# Replacements in an antibody Fv against a DUF6457 protein

The target is a DUF6457 domain-containing protein from Actinomycetes.

Target sequence: MSENDEILQDWARRLAERLGVPLEQVPVDDILGLAGVAAHQVIRPAAPLTTYLVGFAAGLSVAGGEGGDRPGPAMELYAEAARRLAHRVAAEREAGESTS

Starting Fv, numbered sequentially along each chain: VH: QVQLQESGPGLVKPSETLSLTCTVSGGSISANLYLWGWIRQPPGKGLEWIGSILHIELTFYNPSLKSRVTISVDTSKNQFSLKMNSMTAADTAVYYCARARILDVKRKKSSVDVAVDYWGQGTLVTVSS VL: QSALTQPPSVSGAPGQRVAISCTGSSANVGDGSYFHWYQQLPRTAPKLLIYGNNKRHSGVPDRFSGSQSGTSASLVITGLQPEDEADYFCQSGDILQDSQVFGTGTKVTVL

Backbone model:
């Protein structure tokens, strides 16, 4: 594990503890991957916005949902939806540039 | 209680497109996180998952059917739909719409572990000249 | 072969115990997968019996129970009743196909 990975893991642990978030319910690697997709396919500032919206949507789904008090599955599904949308936006932009 | 009702033609010609709609009542298709799915059963045979959709338009398809299947959702009508192209006699089956509860999501494969807790009554679709 | 395999039929007298196996492959069904079971009475839609390996769906009698071991699962019916005569299907996620898979189905006959 690199020093940067250790710093990130320690930060996530400390922040999750302070916020009362069960870190085991957070798919950190998937969220980091999503941030990269958003940054490259949409625009770099979309990375933090996208990851925030996915986490927020997952939180909302658990609060009103049945059979689940675990946001992890919702985070995975919303992250996949966000990845697909980001790629679609990039494809639309490229198509518009090709026709202008 | 949630109820699901299939609607669409019972007879489809070979090579044509099947179009079915599932109307959801007793609950909102967008209120909670469920998969809304299509499952078929050829007469006297077993069940085959066709595919499913979340209300946010995220789809999951059986790979063997994916090239000719489109599932869509219309949250304003509380409905979801199936289109299946290039129908053949082998596609003759009872078609069910379904609601599935999400139990787990396998990150590596993007696969979803679900249990179907509501089924439509089914509609027989026959592919014949 | 990547389907969930079930015996084609099992039978028992009223009051007896029957068990239905559901055998997956390690290529399709990983450890920790959830198995679900459905009952299909003649000319009706399936209905959920057991979900999450061993949890009974609402309204399902205690005589139905489920279990899981590795990539396989089992449905047990104790105190078999005439109304239990039906087809039974297991279901789980399919890792290779990134989809859902139903078992081959088992007809339960009450003698």
């Amino acid at each position: 594990m690199s020093e940067n990975d250790e710093i990130l893991q320690d930060w996530a642990r400390r922040l999750a503890e302070r916020l009362g978030v069960p870190l085991e319910q957070v798919p950190v690697d998937d969220i980091l991957g999503l941030a990269g997709v958003a940054a490259h396919q949409v625009i770099r500032p979309a990375a933090p916005l996208t990851t925030y919206l996915v986490g927020f949507a997952a939180g909302l789904s658990v609060a009103g949902g049945e059979g689940g008090d675990r946001p992890g599955p919702a985070m995975e599904l919303y992250a996949e939806a966000a990845r697909r949308l980001a790629h679609r936006v990039a494809a639309e932009r490229e198509a518009g540039e090709s026709t202008s | 209680q949630v109820q699901l009702q299939e609607s669409g033609p019972g007879l489809v010609k070979p090579s044509e497109t099947l179009s079915l709609t599932c109307t959801v009542s007793g609950g909102s298709i967008s209120a909670n996180l469920y998969l809304w799915g299509w499952i078929r059963q050829p007469p006297g045979k077993g069940l085959e998952w066709i595919g499913s959709i979340l209300h946010i338009e995220l789809t999951f398809y059986n790979p063997s059917l994916k090239s000719r299947v489109t599932i869509s959702v219309d949250t304003s009508k509380n409905q979801f739909s199936l289109k299946m192209n290039s129908m053949t006699a082998a596609d003759t089956a009872v078609y069910y719409c379904a609601r599935a509860r999400i139990l787990d999501v396998k990150r590596k494969k993007s696969s979803v572990d679900v249990a179907v807790d509501y089924w439509g009554q089914g509609t027989l679709v026959t592919v014949s000249s | 072969q990547s389907a969930l395999t079930q015996p084609p039929s099992v039978s028992g007298a009223p009051g007896q115990r029957v068990a239905i196996s559901c055998t997956g492959s390690s290529a399709n069904v990983g450890d920790g997968s959830y198995f679900h079971w459905y009952q299909q009475l003649p000319r009706t839609a399936p209905k959920l019996l057991i979900y999450g390996n061993n949890k009974r769906h609402s309204g399902v009698p205690d005589r139905f129970s489920g279990s899981q071991s590795g990539t396989s699962a089992s449905l047990v019916i104790t105190g078999l009743q005439p109304e239990d005569e039906a087809d039974y299907f297991c279901q789980s996620g399919d890792i290779l196909q990134d989809s859902q898979v139903f078992g081959t189905g088992t007809k339960v006959t009450v003698l």

Every structure and binding effect here comes from computation, not experiment.

## Heavy-chain CDR-H3 and CDR-H1

The first mutant combines heavy-chain D104R and R107T. D104 only grazes target P73, while R107 lies against target P27 and forms salt bridges with D30 and E76. With this pair, the binder is predicted to bind far less avidly. No reliable pose emerges to explain why, and the starting design remains the template.

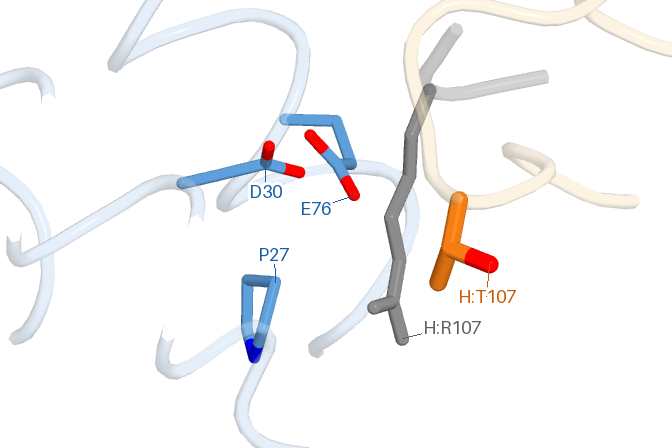
Heavy-chain R107T overlaid on the earlier pose near target P27, D30 and E76, with the old side chain gray, the new one orange and target residues blue. Each close-up shows one of several predicted models, with close polar atoms joined by dashes; the description keeps to bonds found in a majority of the models.

Heavy-chain N32G removes a side chain that brushes target G64, G65 and E66. Once it is made, the modelled binder holds the target more tightly, and this becomes the template. Glycine makes no lasting contact, so it may help by giving CDR-H1 room or flexibility beside the target loop.

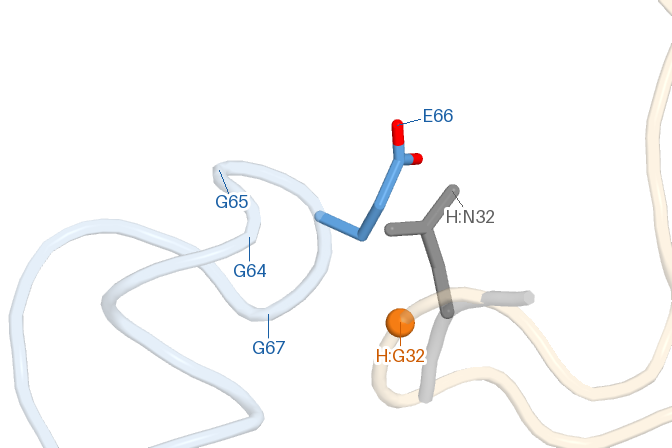
Heavy-chain N32G beside target G64, G65, E66 and G67.

Next come heavy-chain L33I and I102P. L33 rests on target P73, A74, L77 and Y78, and I102 skims P73 and L77. Due to these replacements, the predicted interaction is greatly reinforced, and both are kept. The pose shifts: I33 retains all the leucine's partners except target P73, which now meets heavy-chain P102 and leaves V105. Target E66 gains a hydrogen bond from heavy-chain Y34 and a salt bridge from R99. Branched isoleucine and rigid proline may seat the loops better, though their contributions cannot be separated.

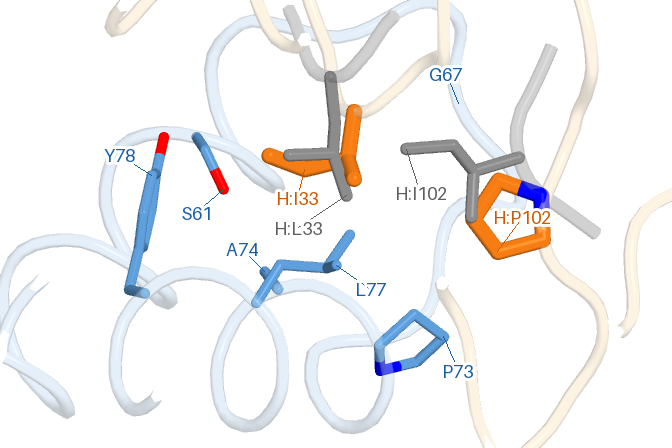
Heavy-chain L33I and I102P with target P73, A74, L77 and Y78.

Heavy-chain R107G removes an arginine that now pairs only with target E76. Computed affinity turns out about unchanged, so the template stays. Glycine has no stable partner, but heavy-chain S110 settles against target E76. The salt bridge appears dispensable here, which cautions against blaming the first mutant's result on R107T alone.

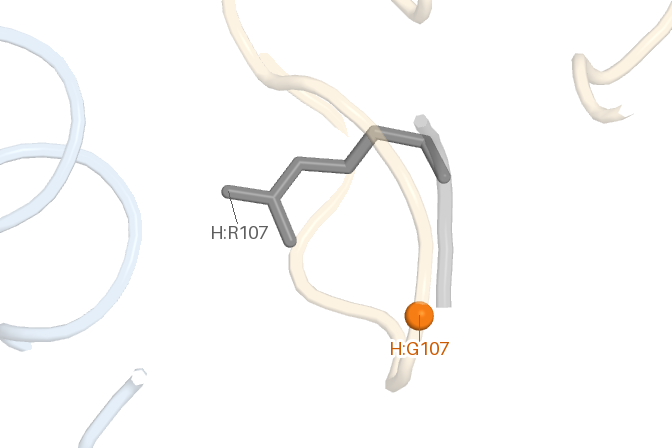
Heavy-chain R107G, with the old binder overlaid on the new pose and no target residue near enough to draw.

Heavy-chain R107G is then paired with S110R, replacing both the arginine bridged to target E76 and a serine that lightly touches it. As a result, predicted affinity is gained, and both enter the template. R110 lies along target D30 and R83 and forms a salt bridge with E80, despite R83's nearby positive charge. Since R107G alone is neutral, the gain probably comes from the longer reach of arginine at 110.

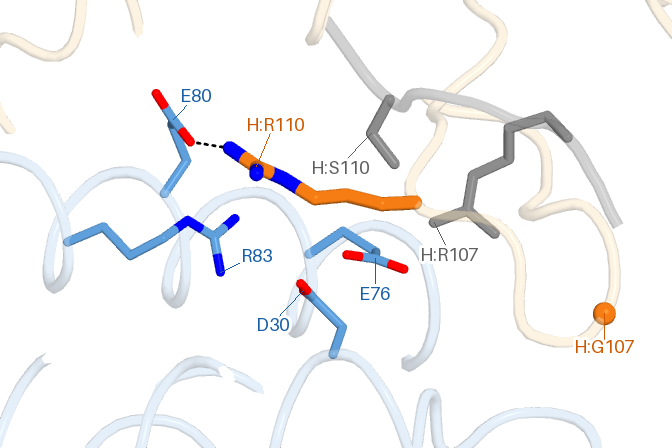
Heavy-chain S110R and R107G near target D30, E76, E80 and R83, with the old binder overlaid on the new pose.

## Along the target's P73–R84 helix and P27–D30 segment

In the heavy-chain L58R and K108R mutant, the outgoing leucine sits against target E80, A81 and R84, while the lysine has no regular partner. With these changes, the binder is expected to bind far less avidly, and neither is kept. The pose is too uncertain to read, although arginine could be a poor fit beside target A81 and positively charged R84.

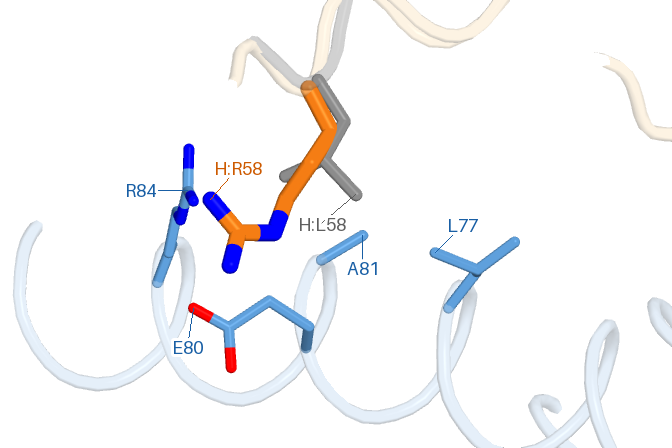
Heavy-chain L58R overlaid on the earlier pose beside target L77, E80, A81 and R84.

Heavy-chain L103V and V112Y change a leucine at the edge of target P73 and a valine nestled against P73, E76 and L77. Once both are in, the modelled binder holds more loosely, so the template stands. V103 remains marginal, and Y112 keeps target E76 and L77 but loses P73. The ring may fit this spot less well than compact valine.

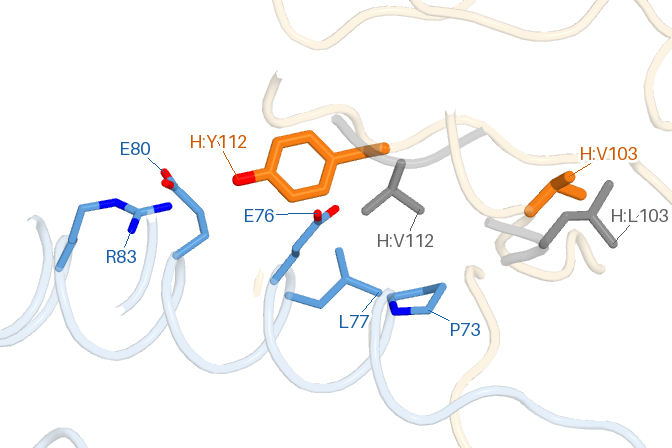
Heavy-chain V112Y and L103V with target P73, E76, L77, E80 and R83.

Heavy-chain K109E and light-chain G32D alter two residues without persistent target contacts. Due to the pair, the computed interaction is reinforced, and both are carried forward. Light-chain D32 still has no steady partner. Heavy-chain E109, however, fits against target P27, D29 and D30 and hydrogen-bonds to the backbone of V28, D29 and D30. Heavy-chain R110 also gains a backbone hydrogen bond with target E76. A carboxylate suits the exposed amides at the start of a helix, which could outweigh repulsion from target D29, but K109E is not tested alone.

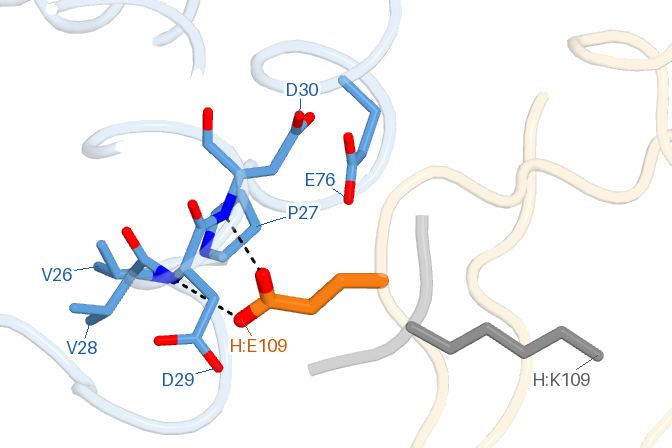
Heavy-chain K109E beside target P27, V28, D29 and D30.

Heavy-chain I33L and E109K restore two starting residues. I33 currently contacts target S61, A74, L77 and Y78, and E109 holds the target's V28–D30 backbone. Predicted affinity turns out lower, and the mutant is dropped. K109 trades the backbone bonds for a salt bridge with target D29, and L33 misses target S61. Heavy-chain Y34 loses target D69, while heavy-chain R99 and R101 lose their bridges to target E66. Pairing opposite charges at D29 apparently cannot cover these losses.

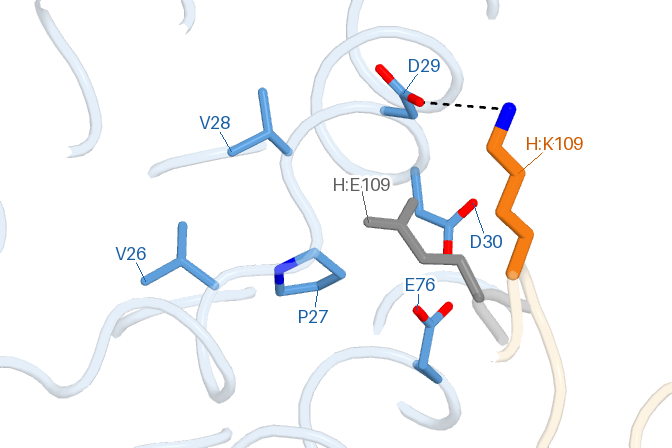
Heavy-chain E109K beside target P27, V28, D29 and D30.

Heavy-chain L103F and E109Y replace the leucine grazing target P73 and the glutamate on target P27–D30. As a result, much predicted affinity is lost, and neither is retained. F103 stays peripheral, and Y109 merely brushes target D30. Heavy-chain Y34 also loses target D69, and heavy-chain R110 comes off target D30. This again fits a need for carboxylate at 109, though L103F may contribute.

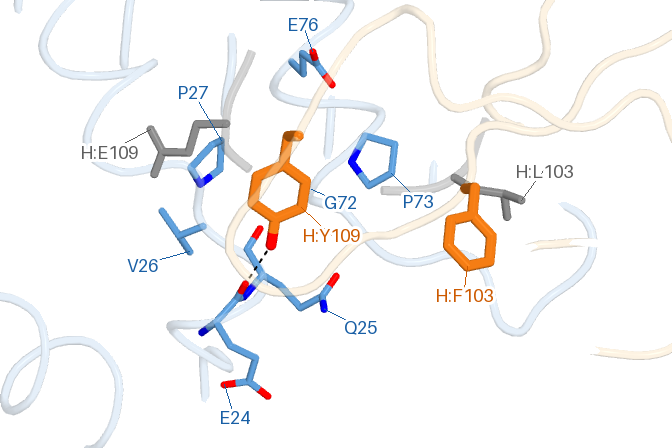
Heavy-chain E109Y and L103F near target Q25, V26, P27, P73 and E76.

## Around target E66 and L77

Heavy-chain Y34L and L58A act on separate patches. Y34 lies on target E66 and hydrogen-bonds to its backbone and to D69, while L58 covers target E80, A81 and R84. With both replaced, the binder is predicted to bind far less avidly, so the template is unchanged. L34 scarcely reaches target E66, A58 keeps only target A81, and heavy-chain R101 loses its bridges to target E66 and D69. New helix contacts from heavy-chain I56 and F60 seem unable to offset the missing hydroxyl and bulk.

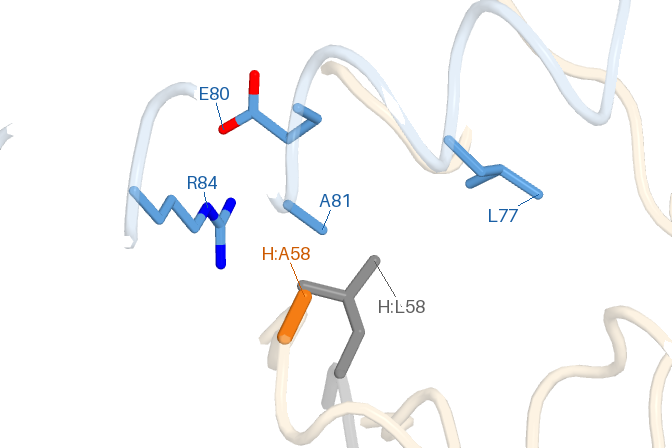
Heavy-chain L58A with target L77, E80, A81 and R84.

Heavy-chain G32N and R99M exchange a glycine skirting target S61, G64 and G65 and an arginine bridged to target E66. Once they are made, modelled binding is far looser, and both are discarded. N32 makes only glancing contacts and M99 no lasting ones, while heavy-chain Y34 and R101 lose interactions with the target's acidic loop. Removing the positive charge probably matters, but so may undoing the earlier N32G gain.

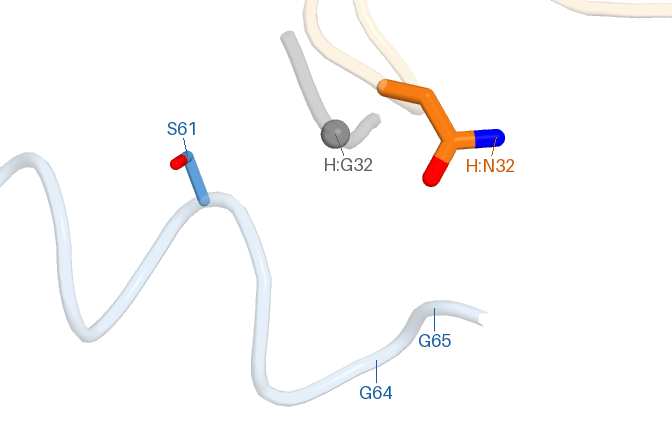
Heavy-chain G32N beside target S61, G64 and G65.

Heavy-chain L54N and F60W change two residues resting on target L77, with F60 also reaching target E80. Due to these replacements, the predicted interaction is severely undermined, and the template stays. There is no dependable pose to interpret. Asparagine may be too polar for this patch, tryptophan too large, or both.

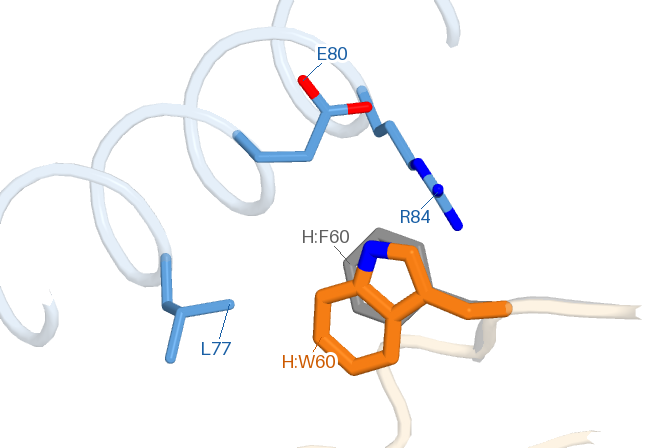
Heavy-chain F60W overlaid on the earlier pose near target L77, E80 and R84.

Next are heavy-chain L35F and R110L. L35 just reaches target L77, while R110 lies on target D30 and R83 and has a backbone hydrogen bond with E76. Computed affinity turns out far lower, so neither is kept. F35 does meet target L77, and L110 contacts target D30 and E76. However, heavy-chain I33, Y34 and F60 lose target L77, D69 and E80, respectively. The added ring may displace its neighbours, and leucine may suit the charged patch poorly.

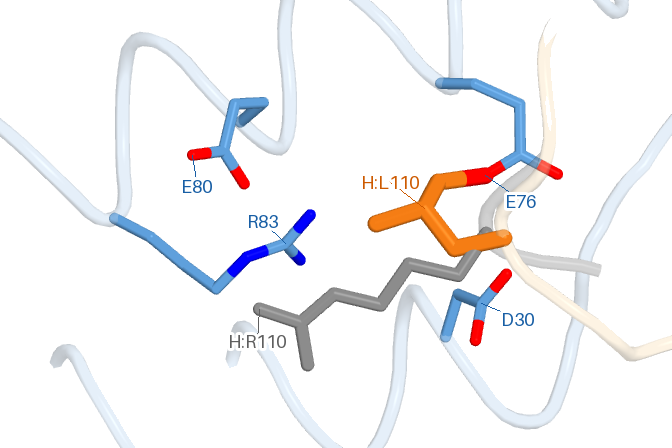
Heavy-chain R110L with target D30, E76, E80 and R83.

## Facing target E76 and Y78

Heavy-chain S111W and V112L enlarge a serine grazing target E76 and a valine seated on target P73 and E76. As a result, modelled affinity falls steeply, and the mutant is set aside. W111 reaches target L77, but L112 has no stable contact. Heavy-chain Y34 swaps its bonds to target D69 and the E66 backbone for a different bond to E66. The extra bulk plausibly disturbs how the loops sit.

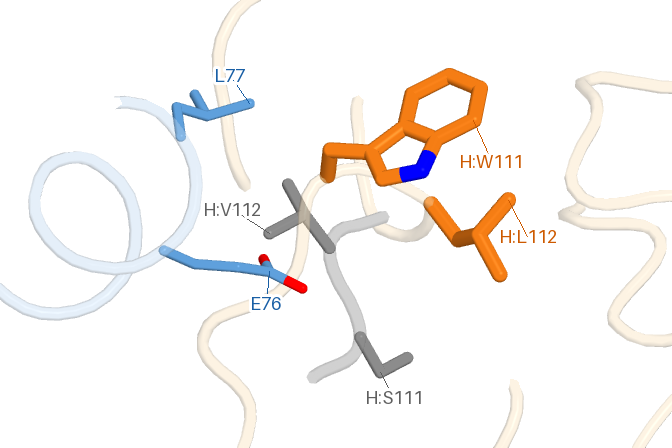
Heavy-chain S111W and V112L near target E76 and L77, with the old binder overlaid on the new pose.

Heavy-chain F60N and R110H replace the ring on target L77 and E80 and the arginine spanning target D30, E76 and R83. With this pair, the binder is expected to bind far less avidly, and the template holds. N60 falls out of contact, H110 retains only target D30, and heavy-chain E109 loses target P27 and V28. Both new side chains may be too short to do the old ones' work.

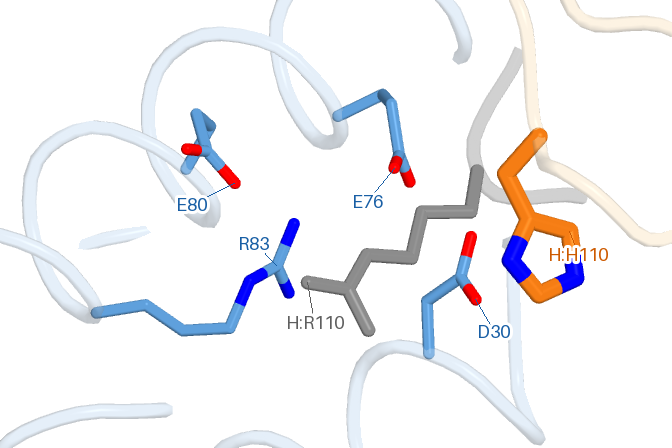
Heavy-chain R110H with target D30, E76, E80 and R83.

Heavy-chain I33D and R99F change the isoleucine against target S61, A74, L77 and Y78 and the arginine paired with target E66. Once both are introduced, predicted binding is far looser, and neither is carried forward. D33 hydrogen-bonds to target S61 and Y78 but leaves L77. F99 finds no steady partner, and heavy-chain R101 also loses target E66. Putting a charge on a hydrophobic patch and removing one beside an acidic loop are both plausible costs.

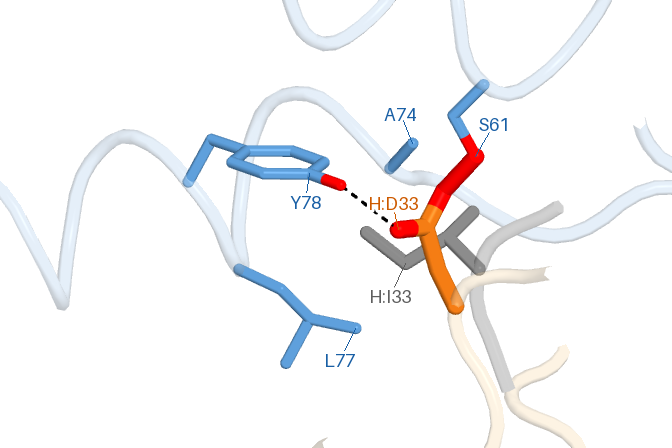
Heavy-chain I33D with target S61, A74, L77 and Y78.

## The interface as a whole

The best design carries heavy-chain N32G, L33I, I102P, R107G, K109E and S110R, plus light-chain G32D. It is predicted to bind far better than the starting Fv.

Final sequence: VH: QVQLQESGPGLVKPSETLSLTCTVSGGSISAGIYLWGWIRQPPGKGLEWIGSILHIELTFYNPSLKSRVTISVDTSKNQFSLKMNSMTAADTAVYYCARARPLDVKGKERSVDVAVDYWGQGTLVTVSS VL: QSALTQPPSVSGAPGQRVAISCTGSSANVGDDSYFHWYQQLPRTAPKLLIYGNNKRHSGVPDRFSGSQSGTSASLVITGLQPEDEADYFCQSGDILQDSQVFGTGTKVTVL

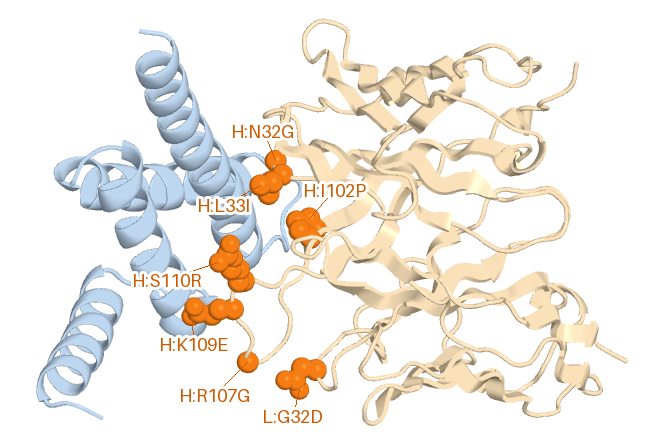
The whole final complex, with the target pale blue, the binder pale orange and side chains that differ from the start as orange spheres.

The predictions favor closely fitted hydrophobic side chains along the target's P73–R84 helix, supplied by heavy-chain I33, L54, I56, L58, F60, P102 and V112. At target E66 and D69, they favor a hydrogen-bond donor and positive charges, here heavy-chain Y34, R99 and R101, with glycine nearby at 32. Elsewhere on the heavy chain, they favor glutamate at 109 for the target's V28–D30 backbone and a long arginine at 110 between target D30 and R83. Heavy-chain D104 adds an acidic partner for target R70.

Predicted binding drops in mutants that put charged or polar residues at heavy-chain 33, 54, 58 or 60, add bulk at 35, 111 or 112, or replace Y34, R99, E109 or R110. These all come from paired replacements, so individual blame is tentative. Many lose bonds to target E66 or D69 even when the replacements lie elsewhere, so the predictions favor new contacts that leave this network intact.